Scientist: The binder covers a stretch of beta strands and neighbouring loops on the SbsA Ig-like domain-containing protein of Gemmata obscuriglobus, a surface mixing small, hydrophobic and charged residues.

The target sequence is: MALVGCGVGGTTVGVMFAPPPGPISPGGRAETRVTVRFGDAGDSWAGRTVKVSVRSPADVKVEPAESEVALDAKGAAVVRVYVTPDKAAPAGPRTLAITATGSGTASTTLNADVTVR

The starting minibinder, 92 residues long, is: MEISIKGKVFNGEDVFDSELKITKDKDGTATVKIGNINFIATDVDSVKKKETKDYLDIYFFDKKDKKKPYKILRFDKKEETFFVYNPERNTN

Colleague: Every structure and binding outcome we discuss is computed, not measured. Each mutant alters the binder, and is built from and compared with the best design so far.

Scientist: Pick the word for predicted binding with p.Phe10Leu, p.Asp14Leu and p.Lys67Ser: stronger or weaker?

Colleague: Much weaker. Originally, binder Phe10 and Asp14 only graze target Thr35 and Arg33, respectively, and binder Lys67 has no lasting contact. The mutant cannot be placed reliably, a loss those light contacts don't explain.

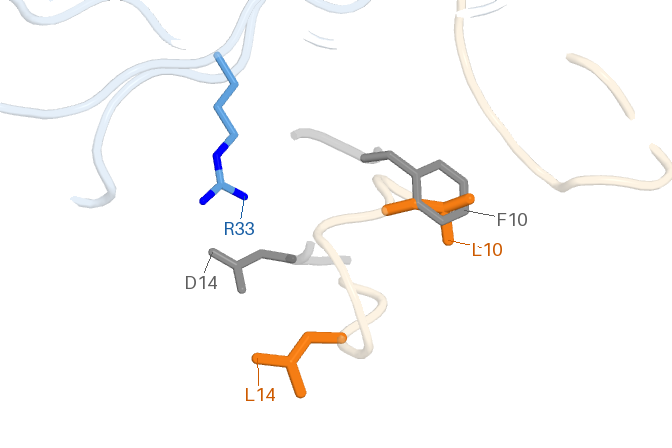
Binder p.Asp14Leu and p.Phe10Leu are overlaid on the earlier pose near target Arg33, with old side chains gray, new ones orange and target residues blue. These views use one predicted model apiece and draw its polar contacts as dashes; the discussion ignores those that don't recur across predictions.

Scientist: True or false: p.Phe10Trp with p.Glu13Pro would boost predicted affinity.

Colleague: False; it falls steeply, leaving no clear binding mode. Binder Glu13 forms salt bridges from its loop to target Arg33 and Arg80. Proline removes the charge and restricts the backbone, though the bulkier tryptophan may also contribute.

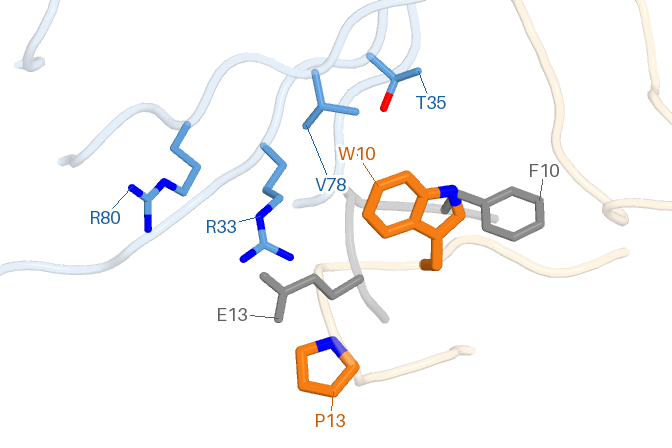
Binder p.Phe10Trp and p.Glu13Pro appear with target Arg33, Thr35 and Arg80.

Scientist: Is modelled binding enhanced by p.Phe10Thr, p.Lys50Met and p.Tyr59Gln?

Colleague: No, diminished. Binder Phe10 and Tyr59 give up faint contacts, the latter with target Gly5 and Gly7, while binder position 50 stays unengaged. Binder Asn11 also loses a backbone hydrogen bond with target Arg33. No single mutation can be blamed.

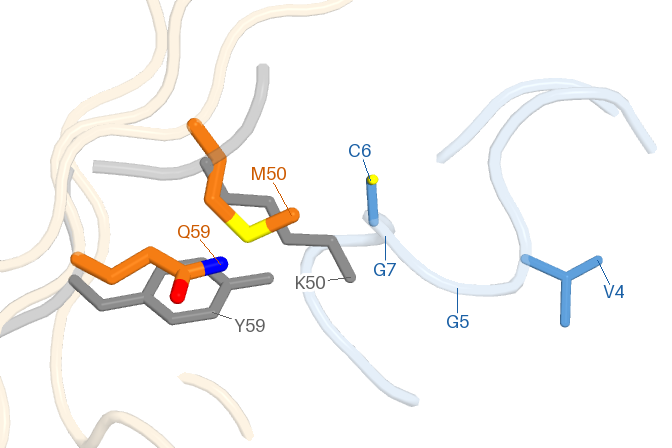
Binder p.Tyr59Gln and p.Lys50Met appear with target Val4 through Gly7.

Scientist: Do p.Phe39Leu and p.Val84Ala weaken or strengthen the predicted association?

Colleague: They do neither, and aren't kept here. In binder strand 4, Leu39 retains packing against target Leu110 and Ala112 and adds Met16. In strand 8, Ala84 keeps the backbone pairing with target Val15 but lets go of Leu110. Binder Asn11 again loses its hydrogen bond, so gains and losses may cancel.

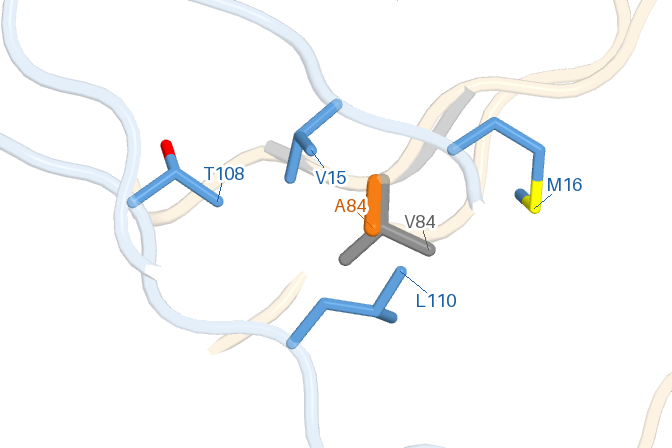
Binder p.Val84Ala appears with target Val15 and Leu110.

Scientist: Stronger or weaker: which describes computed binding with p.Asp14Glu and p.Arg74Gln?

Colleague: Weaker by far, with no dependable placement. Binder Arg74, in strand 7, rests against target Val8 and forms a salt bridge with target Asp40. Neutral glutamine cannot supply that charge, a plausible cause, though the lengthened acid at binder position 14 could matter too.

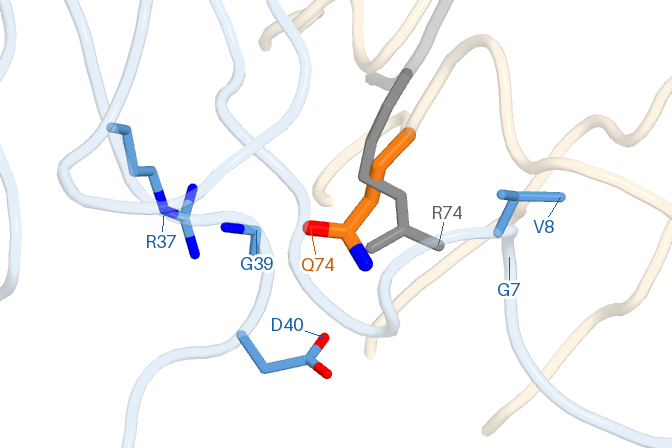
Binder p.Arg74Gln appears with target Val8 and Asp40.

Scientist: True or false: p.Lys71Arg, p.Asp76Pro and p.Phe83Thr would raise expected affinity.

Colleague: False; it drops sharply, and the complex becomes uncertain. Binder Phe83 covers target Gly14, Val15, Met16, Thr35 and Arg37, probably too broad a patch for threonine. Proline removes binder Asp76's salt bridge to target Arg37 and may distort strand 7. Binder Lys71's hydrogen bond to the backbone of target Thr109 is also at stake.

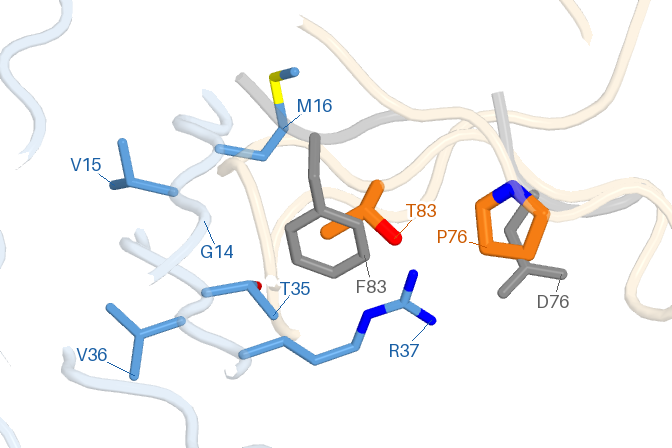
Binder p.Phe83Thr and p.Asp76Pro are overlaid on the earlier pose near target Met16, Thr35 and Arg37.

Scientist: Is predicted binding enhanced by p.Lys50Arg, p.Tyr59His and p.Lys68Arg?

Colleague: No, essentially unaltered. Binder positions 50 and 68 have no stable contact before or after, and position 59 loses only a glancing one. Binder Tyr85's hydrogen bond to target Arg37 disappears at little apparent cost. The starting design stays.

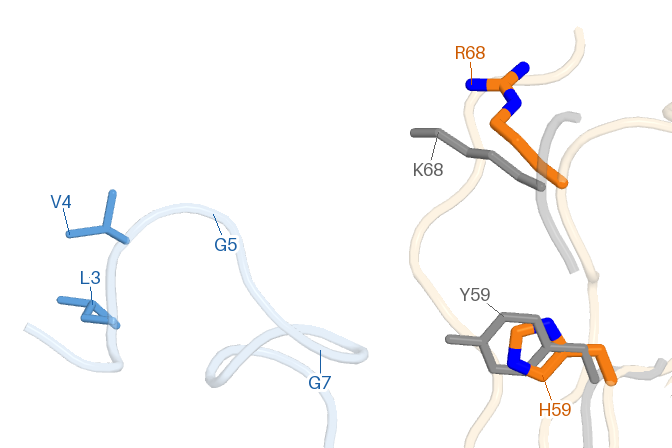
Binder p.Tyr59His and p.Lys68Arg appear with target Leu3, Gly5 and Gly7.

Scientist: Do p.Phe39Leu, p.Arg74Leu and p.Glu79Gln weaken or strengthen the modelled association?

Colleague: They weaken it greatly, and no convincing arrangement emerges. Binder Leu39 is tolerated in an earlier mutant, and Glu79 merely brushes target Arg37. Suspicion therefore falls again on losing binder Arg74's salt bridge, without that being isolated.

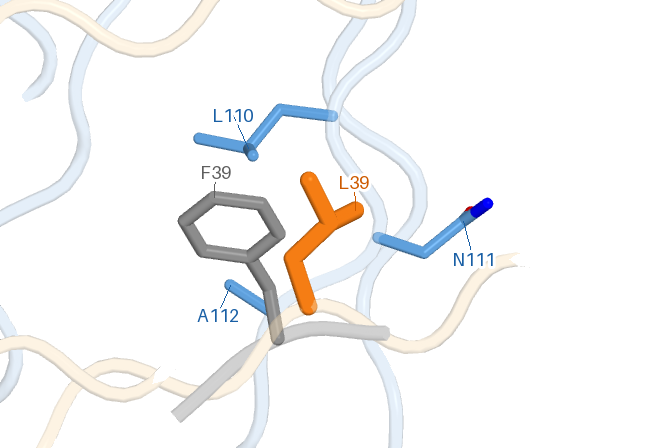
Binder p.Phe39Leu is overlaid on the earlier pose near target Leu110 and Ala112.

Scientist: Choose a word for expected binding with p.Val9Lys, p.Asn86Asp and p.Glu88Lys: stronger or weaker?

Colleague: Much weaker, and the binder sits differently. Its Asn86 originally makes backbone hydrogen bonds with target Thr12 and Thr108; the aspartate only skims target Asp40. The lysines lose a faint contact with target Met16 and packing against target Ala106. Every mutation changes charge, so any could drive the shift.

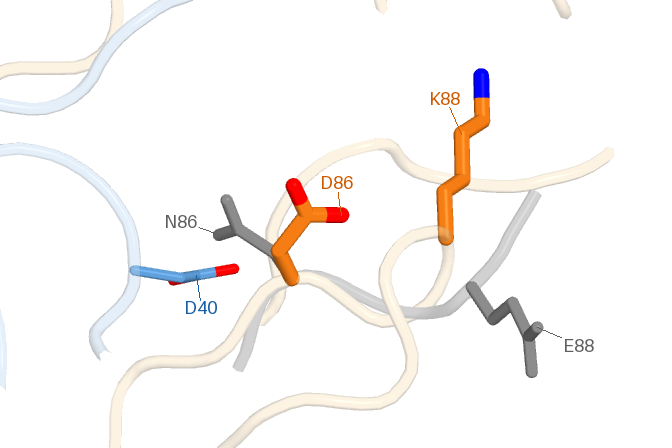
Binder p.Asn86Asp and p.Glu88Lys appear with target Asp40, the old binder overlaid on the new pose.

Scientist: True or false: p.Phe83Arg with p.Tyr85Gln would boost computed affinity.

Colleague: False; it plunges, with no reliable fit. Both binder rings project from strand 8, and Tyr85 covers target Val8, Thr12, Val13, Gly14 and Gly39 while hydrogen bonding to target Arg37. Glycines leave backbone exposed, which probably suits flat rings better than flexible polar chains.

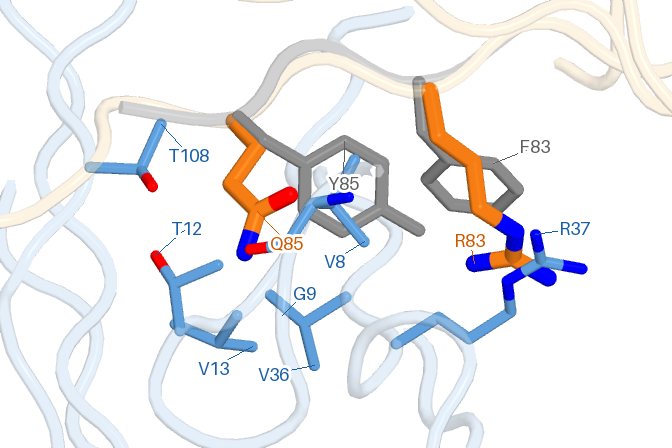
Binder p.Tyr85Gln and p.Phe83Arg are overlaid on the earlier pose near target Val8, Val13 and Arg37.

Scientist: Is predicted binding enhanced by p.Phe39Leu, p.Ile40His and p.Val84Ala?

Colleague: Yes, enhanced, and all three carry forward into the best design so far. Binder Ile40 hardly reaches target Asn111, whereas His40 pairs with it backbone to backbone, and also packs against and hydrogen bonds to target Asp113. Binder Asn38 gains packing on that aspartate too, and binder Tyr55 a hydrogen bond to target Asp40.

The other two mutations are neutral as a pair and make the same contacts as before, so histidine makes the difference in this background. Its polar ring probably suits the aspartate and helps settle the strands together.

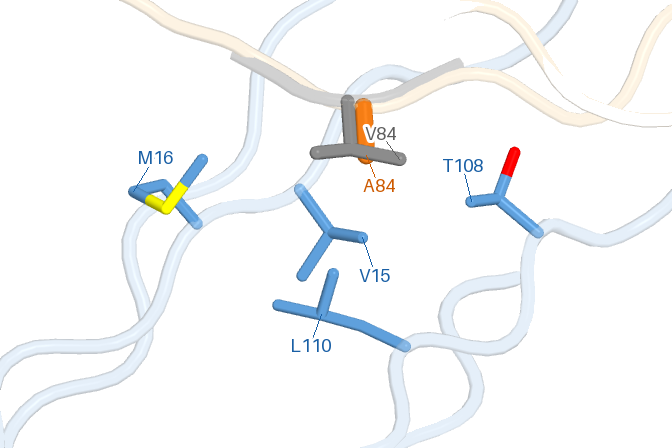
Binder p.Val84Ala appears with target Val15, Met16 and Leu110.

Scientist: Do p.Phe82Arg, p.Phe83Val and p.Asn86Gln weaken or strengthen the computed association?

Colleague: They weaken it severely, leaving the binder's position unresolved. Valine probably cannot replace binder Phe83's broad ring. But arginine also brings charge near hydrophobic target Met16, and the longer glutamine may disturb bonds with target Thr12 and Thr108.

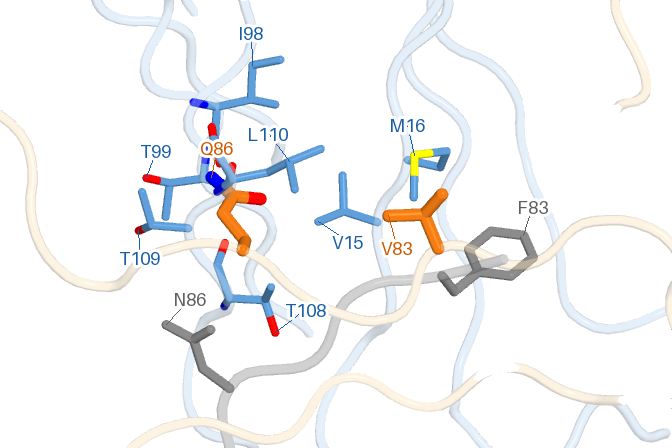
Binder p.Phe83Val and p.Asn86Gln are overlaid on the earlier pose near target Val15, Met16 and Thr108.

Scientist: Stronger or weaker: what is predicted for binding with p.Phe10His, p.Glu13Asp and p.Leu39Arg?

Colleague: Far weaker, without a trustworthy complex. Binder Leu39 lies among target Met16, Leu110 and Ala112, a greasy patch likely to resist arginine. The other mutations may disturb binder Phe10's packing on target Thr35 and binder Glu13's salt bridge to target Arg80.

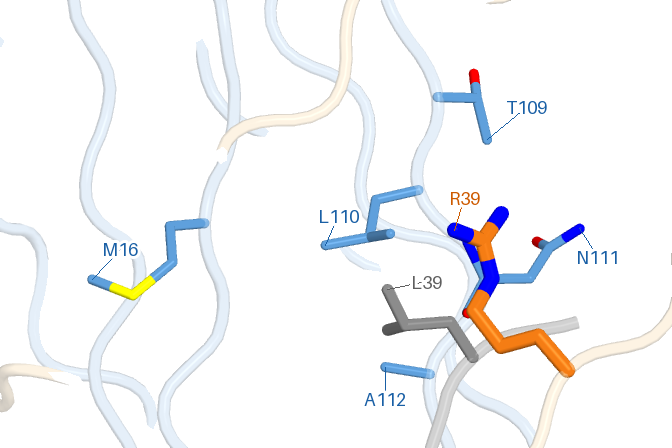
Binder p.Leu39Arg appears with target Met16, Leu110 and Ala112.

Scientist: True or false: p.Lys71Trp, p.Arg74Lys and p.Glu88Phe would lift modelled affinity.

Colleague: False; it stays about level, and none is kept. Binder Trp71 retains the hydrogen bond to target Thr109 and adds packing on Leu110. Binder Phe88 reaches beyond target Ala106 to Gly7, Thr11 and Thr105. In this background, binder position 74 has no persistent contact either way. Extra contact need not improve a prediction.

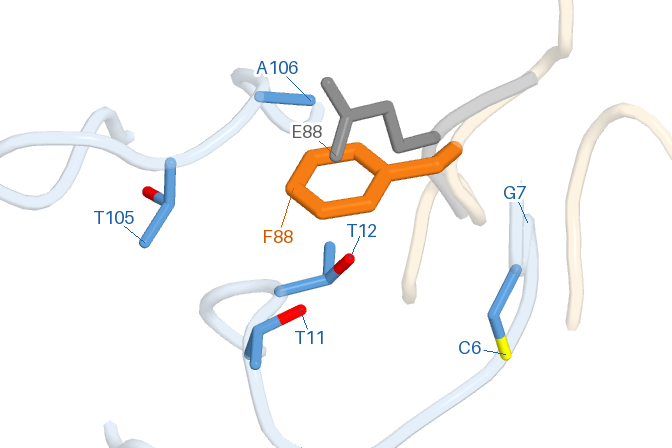
Binder p.Glu88Phe appears with target Gly7, Thr11, Thr105 and Ala106.

Scientist: Is expected binding enhanced by p.Ile34Leu, p.Asp76Glu and p.Tyr85Thr?

Colleague: No, greatly diminished, with no settled binding mode. Threonine probably cannot match binder Tyr85's coverage of the target's glycines or its reach to target Arg37. Lengthening binder Asp76 may strain its salt bridge to that arginine, while binder Ile34 only grazes target Met16.

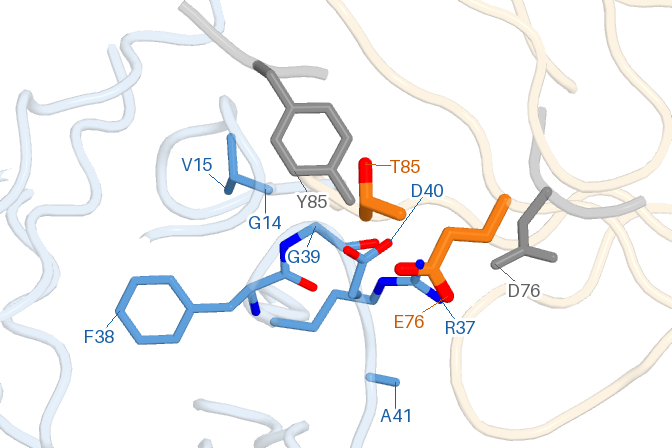
Binder p.Tyr85Thr and p.Asp76Glu are overlaid on the earlier pose near target Gly14, Arg37 and Gly39.

Scientist: Do p.Leu39Asn and p.Phe82Leu weaken or strengthen the predicted association?

Colleague: They weaken it greatly. Binder Asn39 keeps target Leu110 but loses Met16 and Ala112, while binder position 82 stays marginal. Binder Glu13, Ile37 and His40 also lose contacts. A polar amide on the hydrophobic patch seems the likelier cause.

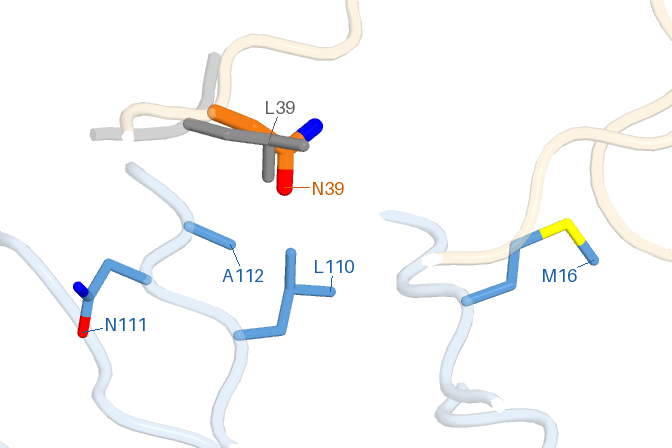
Binder p.Leu39Asn appears with target Met16, Leu110 and Ala112.

Scientist: Pick the word for modelled binding with p.Phe10Ile and p.Ile37Phe: stronger or weaker?

Colleague: Much weaker. Binder Ile10 loses target Thr35, and binder Phe37, in strand 4, keeps target Pro19 but loses Met16. Binder Glu13's salt bridge goes too, although binder Pro69 gains target Cys6. Both replacements are hydrophobic, suggesting that shape matters.

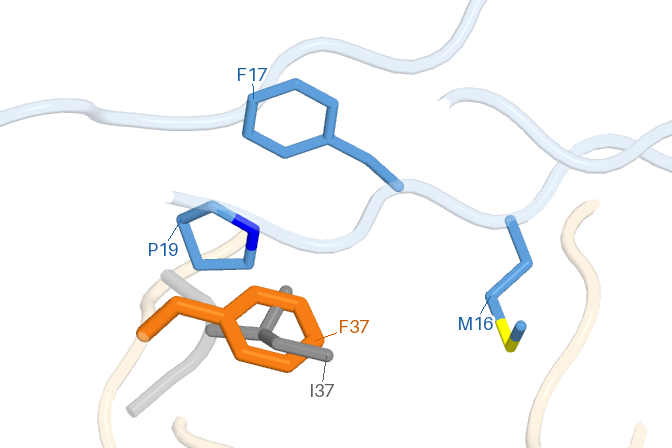
Binder p.Ile37Phe appears with target Met16, Phe17 and Pro19.

Scientist: True or false: p.Phe82Tyr with p.Asn86Asp would boost predicted affinity.

Colleague: True, it goes up, and both are kept. Where binder Phe82 only brushes target Met16, tyrosine packs against it and hydrogen bonds to the backbone of target Phe17, presumably through its hydroxyl. Binder Asp86 holds target Thr108 and trades the bond with Thr12 for one to Thr109's backbone.

Elsewhere, binder Tyr59 and Pro69 gain packing on target Cys6, while binder Asn11, Glu13 and Ile37 lose contacts. Neither mutation earns sole credit, but the earlier mutant combining Asp86 with lysines evidently doesn't rule out aspartate here.

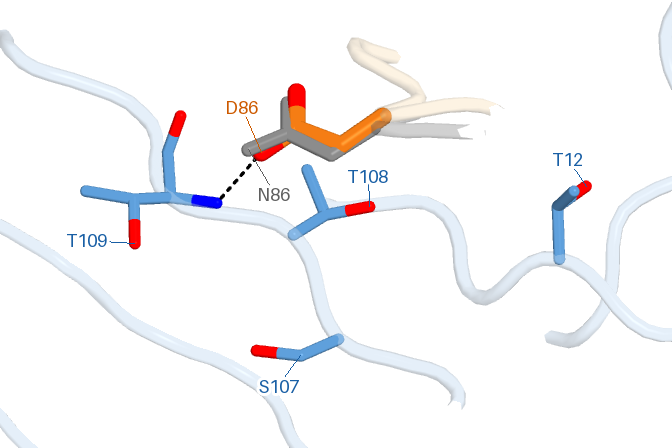
Binder p.Asn86Asp appears with target Thr12, Thr108 and Thr109.

Scientist: Which design is best overall?

Colleague: That last one, carrying p.Phe39Leu, p.Ile40His, p.Phe82Tyr, p.Val84Ala and p.Asn86Asp. It is predicted to bind far better than the start, with a confidently modelled interface.

Its sequence is: MEISIKGKVFNGEDVFDSELKITKDKDGTATVKIGNINLHATDVDSVKKKETKDYLDIYFFDKKDKKKPYKILRFDKKEETYFAYDPERNTN

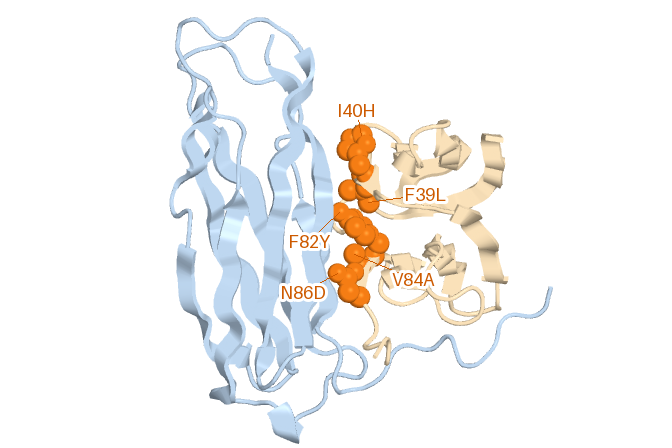
The whole final complex shows the target in pale blue and the binder in pale orange, with side chains that differ from the start as orange spheres.

Scientist: So what does this target want from a binder?

Colleague: The predictions favor backbone pairing, with binder positions 38 and 40 against target Asp113 and Asn111, and binder position 84 against target Val15. Around that, they favor binder rings at 83 and 85 over the glycine-rich surface, and leucine or phenylalanine at 39 against target Leu110 and Ala112. The gains come with hydrogen bonding binder residues: histidine at 40, and tyrosine at 82 together with aspartate at 86.

They disfavor a polar or charged binder residue at 39, losing the rings at 83 and 85, neutralizing Arg74 in the starting design, or replacing Phe10, however light its contact looks. Each warning rests on mutants with several changes, so the blame for any one position remains an inference.